# Designing an antibody Fv against a Streptomyces STAS domain protein

The target is a STAS domain-containing protein from Streptomyces: MPDDLSPARQHHGHHRLRGMGSRLLHPFRGRLFRVESTPDRVVVHLAGEMTTRNAVRTGKALEGLLRAGHVRLEIDLSEVTYLSSDGAAMFFMALRAAPRHGARVMATHAGPQARATLEVLGLLRVLEVYEGDGPSCSSCGNE

The starting design, with each chain numbered sequentially, is: VH: QVQLVQSGAEVKKPGASVKVSCKASGYFLIILNIHWVRQAPGQGLEWMGYISAFYEKAKYNEKFKGKATMTSDTSASTAYMELSSLRSDDTAVYYCARSYVFNDSLEYWGQGTTVTVSS VL: DIVMTQSPSTLSASVGDRVTITCKASQSVSNYFAWYQQKPGKAPKLLISDASSLQSGVPSRFSGSGSGTEFTLTISSLQPDDFATYFCQQYYSYPFTFGQGTKLEIK

Folding the sequences together gives this model.
Amino acid sequence: MPDDLSPARQHHGHHRLRGMGSRLLHPFRGRLFRVESTPDRVVVHLAGEMTTRNAVRTGKALEGLLRAGHVRLEIDLSEVTYLSSDGAAMFFMALRAAPRHGARVMATHAGPQARATLEVLGLLRVLEVYEGDGPSCSSCGNE
Amino acid sequence: QVQLVQSGAEVKKPGASVKVSCKASGYFLIILNIHWVRQAPGQGLEWMGYISAFYEKAKYNEKFKGKATMTSDTSASTAYMELSSLRSDDTAVYYCARSYVFNDSLEYWGQGTTVTVSS
Amino acid sequence: DIVMTQSPSTLSASVGDRVTITCKASQSVSNYFAWYQQKPGKAPKLLISDASSLQSGVPSRFSGSGSGTEFTLTISSLQPDDFATYFCQQYYSYPFTFGQGTKLEIK
């Protein structure tokens, strides 16, 4: 393997998570995403098309969740109908921020189209990606 | 739509410097490394290095350390390469090309910028 | 530095011919290897990445094979648009390096 890059390995740590995250609701101007917090993780549920229009806003929301001390960030793709290369910039923003906060970032419920985009970008090498649910949190300490 | 558009041709005297730009329309720079490749007249291709918005730093071919400086402005989706202390053997076409951060093949190339160094 | 050596340096061929260009690496580059086509006055164009993956929009008459130290670009039935210079490249280790080029000329 060339030594131009070493994949970052996720840090593992525990922070008490805040209850409810924020959500932007604007039915005529963009896609909704929904944040669900539990003590051991935060889940961001995305829907619709992830493209240039919403990539940066979504990425900044993910960075904010990581700054707030969430130790496990799950990005749920189950309702994503299309993921463009520009839409995937949000994953790059999260991956760049996560080591600073000792956080683990993953994508869940990644369908075939989303996985194809992630593969072309090389993200399958560095981002945990699951076709279904991520691993149970009882195994979080096994990092 | 991916587009890499480079600044225009430059004619310089020995000892001068030149700064070439490469605008990466249609993509956010955070997902890309912008590489620079030179081609002297009638010659092959030579990799000079890249600038990475993701890693926030450049990687240089050692041959060009001190000669080339690679930077980017992510808000403008633009990468730059400055060549200093130009000599006649720096006369070449300079290409920018993009790869994804985690996949180093050079998928798309700019049109090239001809730099001519003559007295 | 990993030296990439192409053969032949110049190849004369006729439309319809099967053409093979070879590239040897001075050490293993696994499959971190690409082929580019360049026409006079134009930027290089990616044809094949990861040794054998055809870039979108490249005609299926182009194929790549090999791994490790020996790689081959094949054009199964040469067309007029294919007369160009071809470069191989490794991106296994820094600095990334290109072969010296193979000029494919009309016979």

All structures and binding changes here are computed predictions rather than measurements.

1. True or false: the VH F28→L design is predicted to bind less tightly than the starting design. False; it is predicted to bind more tightly. In CDR-H1, the phenylalanine lies against target T52, V56, D86 and A89, with a backbone hydrogen bond to D86. Leucine keeps only the packing against V56 and D86, so the contacts do not explain the gain. This design becomes the parent, on which further substitutions are made.

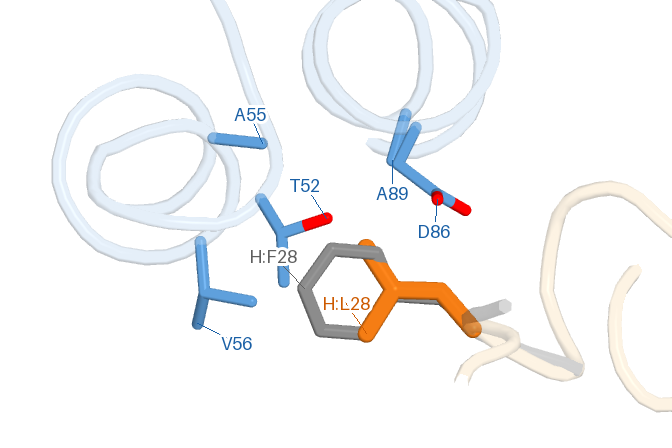
VH F28→L, with the old side chain gray, the new one orange, and target residues including T52, V56, D86 and A89 blue. Dashes in these pictures mark polar contacts in a single prediction; only those that persist from model to model count as bonds in the text.

2. Is the design with VH F54→Y and F102→V plus VL Y32→F and S93→Y a stronger binder? No, it is predicted to be far weaker, and the parent stays. In the parent, VH F54 meets target F92, L95 and R96, and VH F102 nestles among target F92, G122, L123 and V126, while both VL residues only graze the target. The new design has no reliable placement. Valine may underfill the hydrophobic patch, but no substitution is isolated.

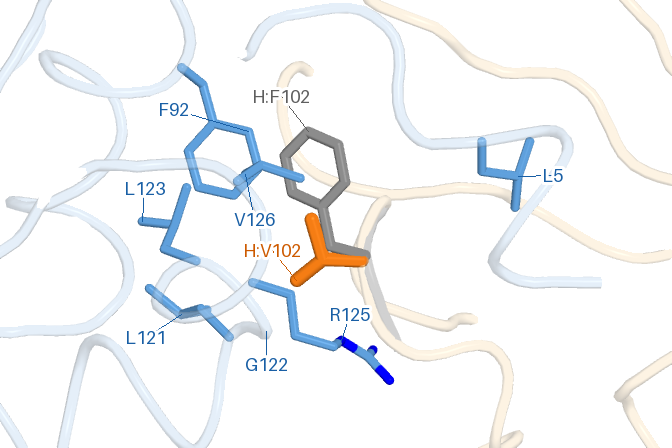
VH F102→V, overlaid on the parent's pose near target F92, L123 and V126.

3. What is the expected effect of VH G26→A and Y55→N with VL Y32→F and S93→T? Binding is expected to diminish greatly, so they are dropped. VH Y55 rests on target L5 in the parent, whereas VH G26, VL Y32 and VL S93 merely brush target D86, R125 and M1, respectively. The resulting complex is too uncertain to interpret, and these light contacts do not reveal the cause.

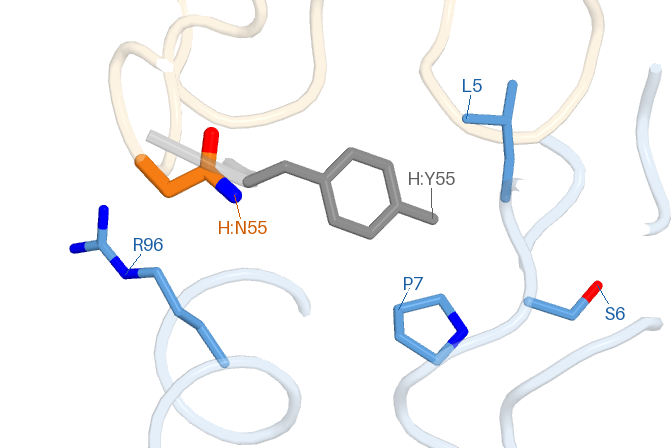
VH Y55→N, overlaid on the parent's pose near target L5, S6 and P7.

4. How would you characterise the impact of VH I31→H on the bound state? The modelled complex is strongly destabilised, and isoleucine stays. It sits in CDR-H1 against A89 and F92 on a target helix; with histidine, no dependable binding arrangement emerges. A polar ring probably suits this nonpolar surface less well than a branched hydrocarbon does.

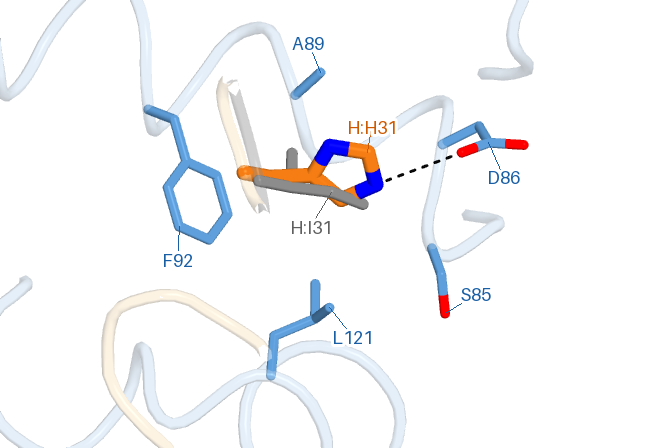
VH I31→H beside target S85, A89 and F92.

5. True or false: the VH Y55→M design is predicted to bind less tightly than the parent. True, so the substitution is left behind. The CDR-H2 tyrosine leans on target L5, but methionine finds no lasting partner and the binder shifts. A flexible chain may be a poor replacement for the flat face that the ring offers to leucine.

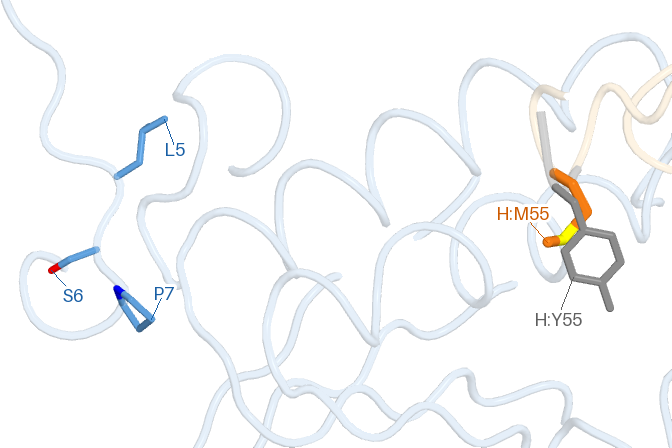
VH Y55→M near target L5, S6 and P7.

6. Do VH Y27→N, I30→E and Y55→M with VL F96→M make a stronger binder? No, predicted binding is much weaker, and the parent is kept. There, VH I30 contacts target F92, M93 and R96, VH Y55 meets target L5, and the other two hardly reach the target. The new contacts cannot be assigned reliably. VH Y55→M is already unfavorable alone, and a charged glutamate beside nonpolar side chains may add to the cost.

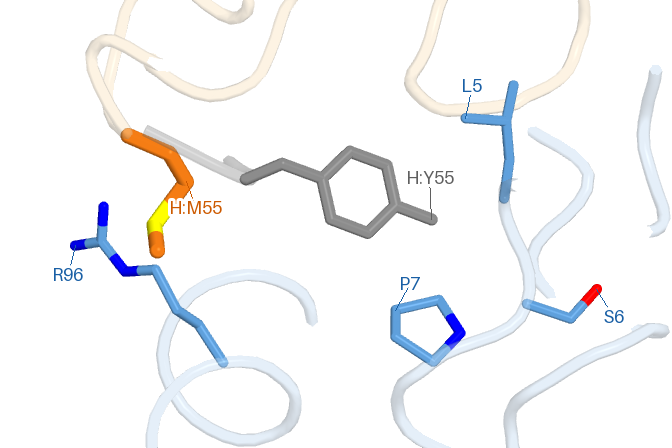
VH Y55→M, overlaid on the parent's pose near target L5, P7 and R96.

7. What should VH I30→L, F54→Y, Y100→F and D104→P do to binding? They are expected to enhance it, and all four pass into the new parent. VH L30 keeps only target M93. VH Y54 gives up target L95 but holds F92 and R96, adding backbone-mediated hydrogen bonds with R96. VH F100 covers target V120 and L121 as tyrosine does, suggesting that the hydroxyl is dispensable. VH position 104 trades a glancing contact with target P2 for one with R125. Elsewhere, VH N103 gains a hydrogen bond to the target V120 backbone, and VL Y32 settles against target R125. The added hydrogen bonds may help, though no single substitution can take the credit.

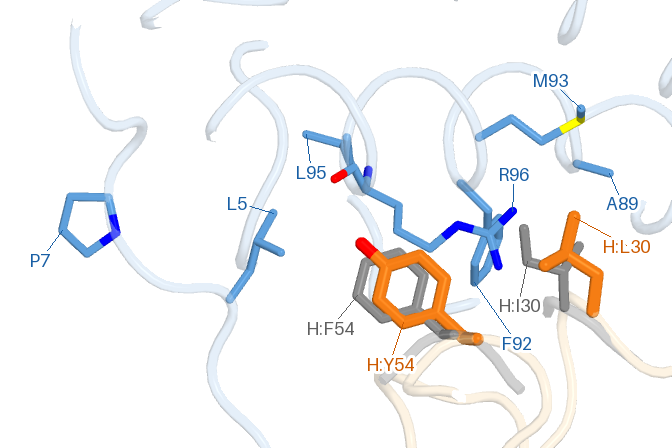
VH F54→Y and I30→L beside target F92, M93, L95 and R96.

8. How does VH L30→F affect the bound state? It is predicted to be greatly destabilised, so leucine remains. Leucine touches target M93, whereas phenylalanine holds no consistent contact and the binder moves. Since isoleucine and leucine are both accommodated here, the rigid ring is probably too bulky beside this helix.

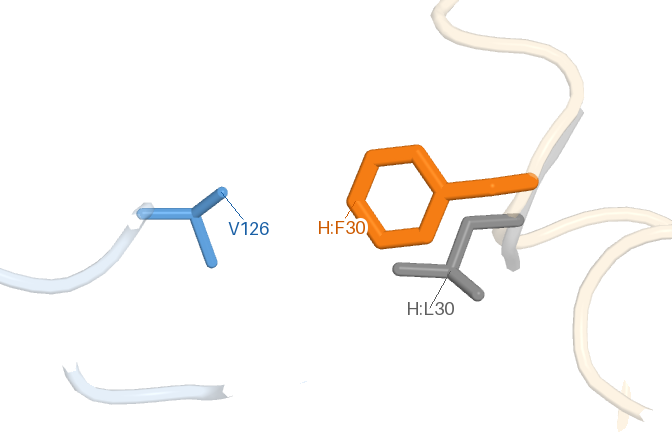
VH L30→F, with the parent overlaid on the new pose and target V126 drawn.

9. True or false: the VH F100→L design is expected to bind less tightly than the parent. True, by a wide margin, and phenylalanine is retained. Its ring spans target V120 and L121 from CDR-H3, while leucine reaches only L121. VH N103 also loses its hydrogen bond to the target V120 backbone, although VH Y27 gains one to target S85. Tyrosine and phenylalanine both cover the nonpolar pair, which suggests that aromatic breadth matters.

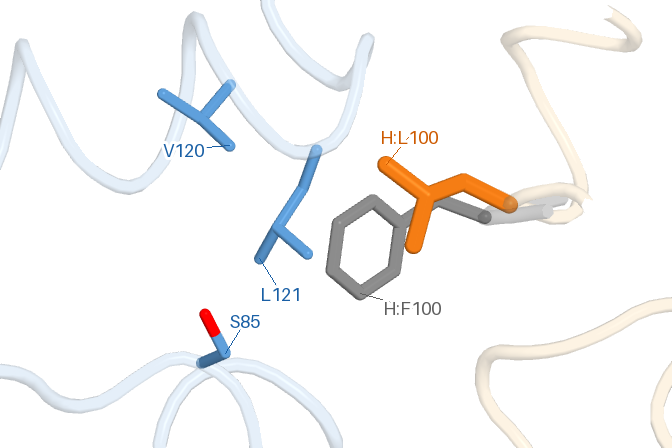
VH F100→L beside target S85, V120 and L121.

10. Is the design with VH L30→W, Y54→E, Y55→H and F102→Y a stronger binder? No, it is computed to be far weaker and is set aside. In the parent, VH L30, Y54 and F102 together cover target F92, M93, R96, L123 and V126, among others, while VH Y55 skims the target's N-terminal stretch. The new design has no trustworthy pose. Tryptophan may be too large at VH position 30, as phenylalanine seems to be, but any of the four could contribute.

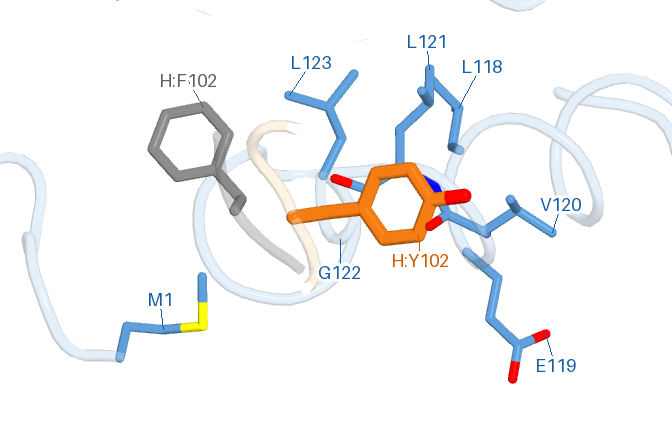
VH F102→Y, overlaid on the parent's pose near target M1, G122 and L123.

11. What is the expected effect of VH Y27→R with VL Y91→W? Binding is expected to stay about the same, and the parent is unchanged. Arginine lies along target S85 and D86 just as tyrosine does. VL Y91 has no regular partner, whereas tryptophan reaches target R125; meanwhile, VL Y32 loses its packing there. One aromatic contact may simply replace another.

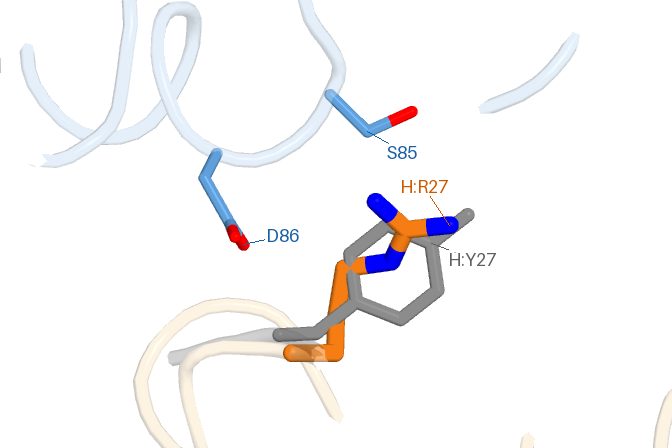
VH Y27→R beside target S85 and D86.

12. What do VH I31→V and Y54→W do to the bound state? They sharply destabilise the modelled complex, and neither is kept. Valine retains target A89 and F92 but loses S85. Tryptophan keeps target F92 and R96 and adds L95, yet lacks tyrosine's hydrogen bond to the R96 backbone. Shorter reach, extra bulk or the missing hydroxyl could each be responsible.

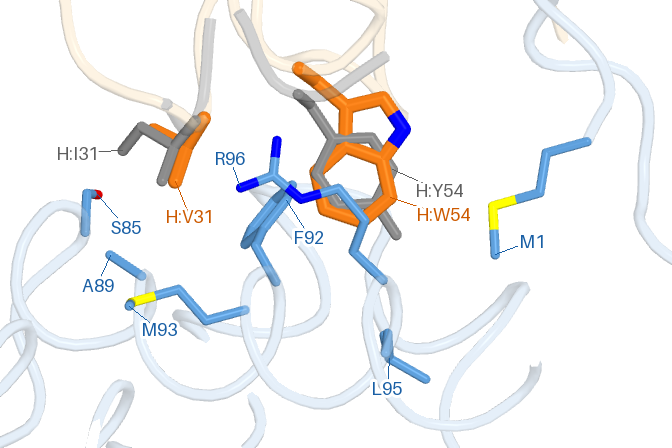
VH Y54→W and I31→V beside target S85, A89, F92, L95 and R96.

13. True or false: VH I31→M and Y54→A with VL Y32→M and Y91→F loosen predicted binding. True, greatly, so the parent stands. Its VH I31 and Y54 both press on target F92, VL Y32 meets target R125, and VL Y91 has no stable contact. The new interface is uncertain. Alanine removes both a ring and a hydroxyl, a plausible cost that cannot be separated from the other substitutions.

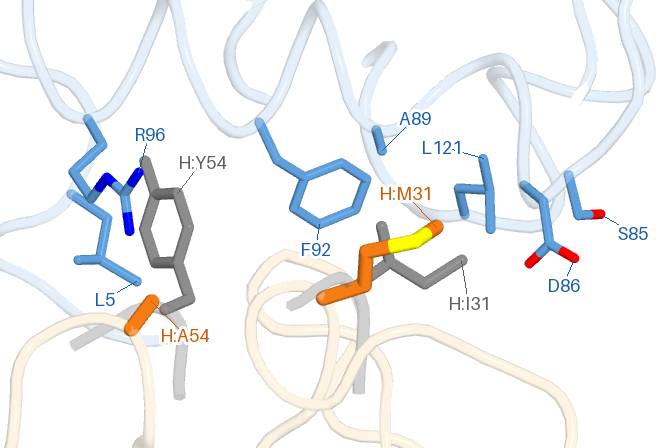
VH I31→M and Y54→A near target S85, A89, F92 and R96.

14. Do VH Y50→N, Y54→V, Y55→R and N103→D give a stronger binder? No, the prediction is a much weaker one, and none is carried forward. In the parent, VH Y50 and Y55 make little or no contact, VH Y54 engages target F92 and R96, and VH N103 bonds to the target V120 backbone. The new design cannot be placed with confidence. Aspartate lacks asparagine's side-chain hydrogen bond donor and valine lacks tyrosine's reach; either may matter.

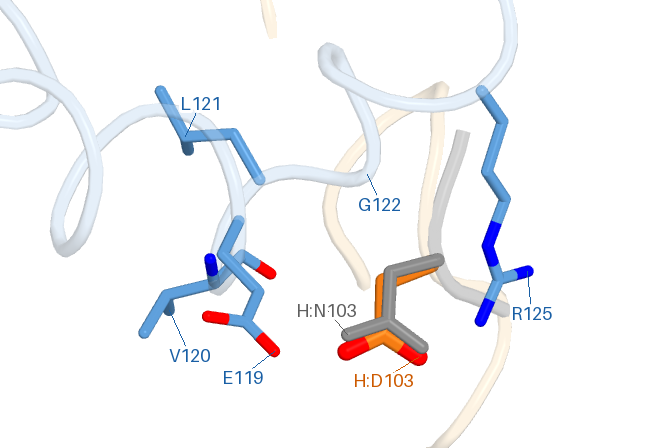
VH N103→D, overlaid on the parent's pose near target E119, V120 and R125.

15. What effect should VH L29→F and S105→R have on binding? They are expected to enhance it, and both are kept. Neither leucine nor phenylalanine at VH position 29 steadily touches the target, and arginine only grazes target V120, where serine has no regular contact. VH Y54, however, gains a hydrogen bond to the target F92 backbone. Direct contacts explain little, so one or both substitutions may act by adjusting the loops.

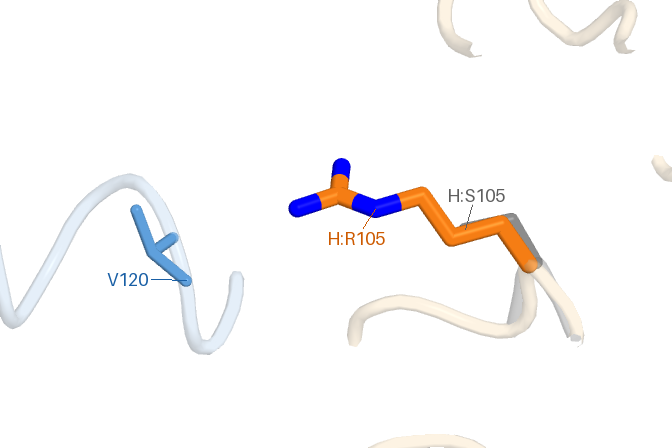
VH S105→R near target V120.

Design 15 is the best overall, with a confidently modelled interface and far better predicted binding than the start. It carries VH F28→L, L29→F, I30→L, F54→Y, Y100→F, D104→P and S105→R: VH: QVQLVQSGAEVKKPGASVKVSCKASGYLFLILNIHWVRQAPGQGLEWMGYISAYYEKAKYNEKFKGKATMTSDTSASTAYMELSSLRSDDTAVYYCARSFVFNPRLEYWGQGTTVTVSS VL: DIVMTQSPSTLSASVGDRVTITCKASQSVSNYFAWYQQKPGKAPKLLISDASSLQSGVPSRFSGSGSGTEFTLTISSLQPDDFATYFCQQYYSYPFTFGQGTKLEIK

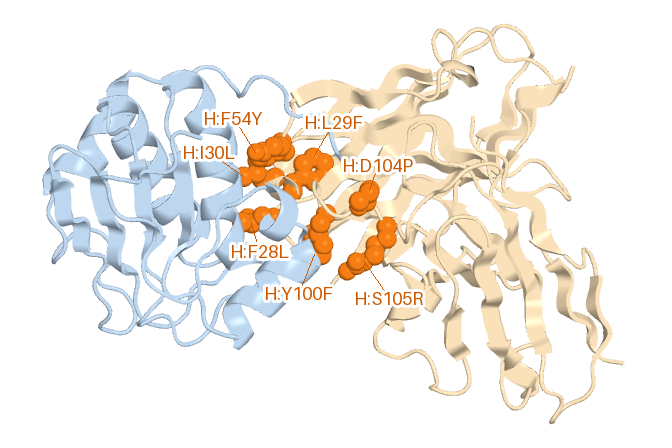
The final complex, with the target pale blue, the binder pale orange and the side chains that differ from the start as orange spheres.

The predictions favor a largely hydrophobic interface carried by VH. In CDR-H1 they prefer aliphatic side chains: VH L28 against target T52, V56 and D86, VH L30 on target M93, and VH I31 on target S85, A89 and F92. In CDR-H3, they favor an aromatic VH F100 across target V120 and L121, with VH V101 and F102 retained around target F92.

Polar contacts complete the modelled site: VH Y54 bonds to the backbone of target F92 and R96, VH E56 forms a salt bridge with target R96, and VH N103 bonds to the target V120 backbone. VH Y27 and the VL aromatic contact with target R125 appear more adaptable. The predictions argue against phenylalanine at VH position 30, histidine at 31, methionine at 55 and leucine at 100. Replacing VH Y54 or F102 also looks risky, although that evidence comes only from combined substitutions.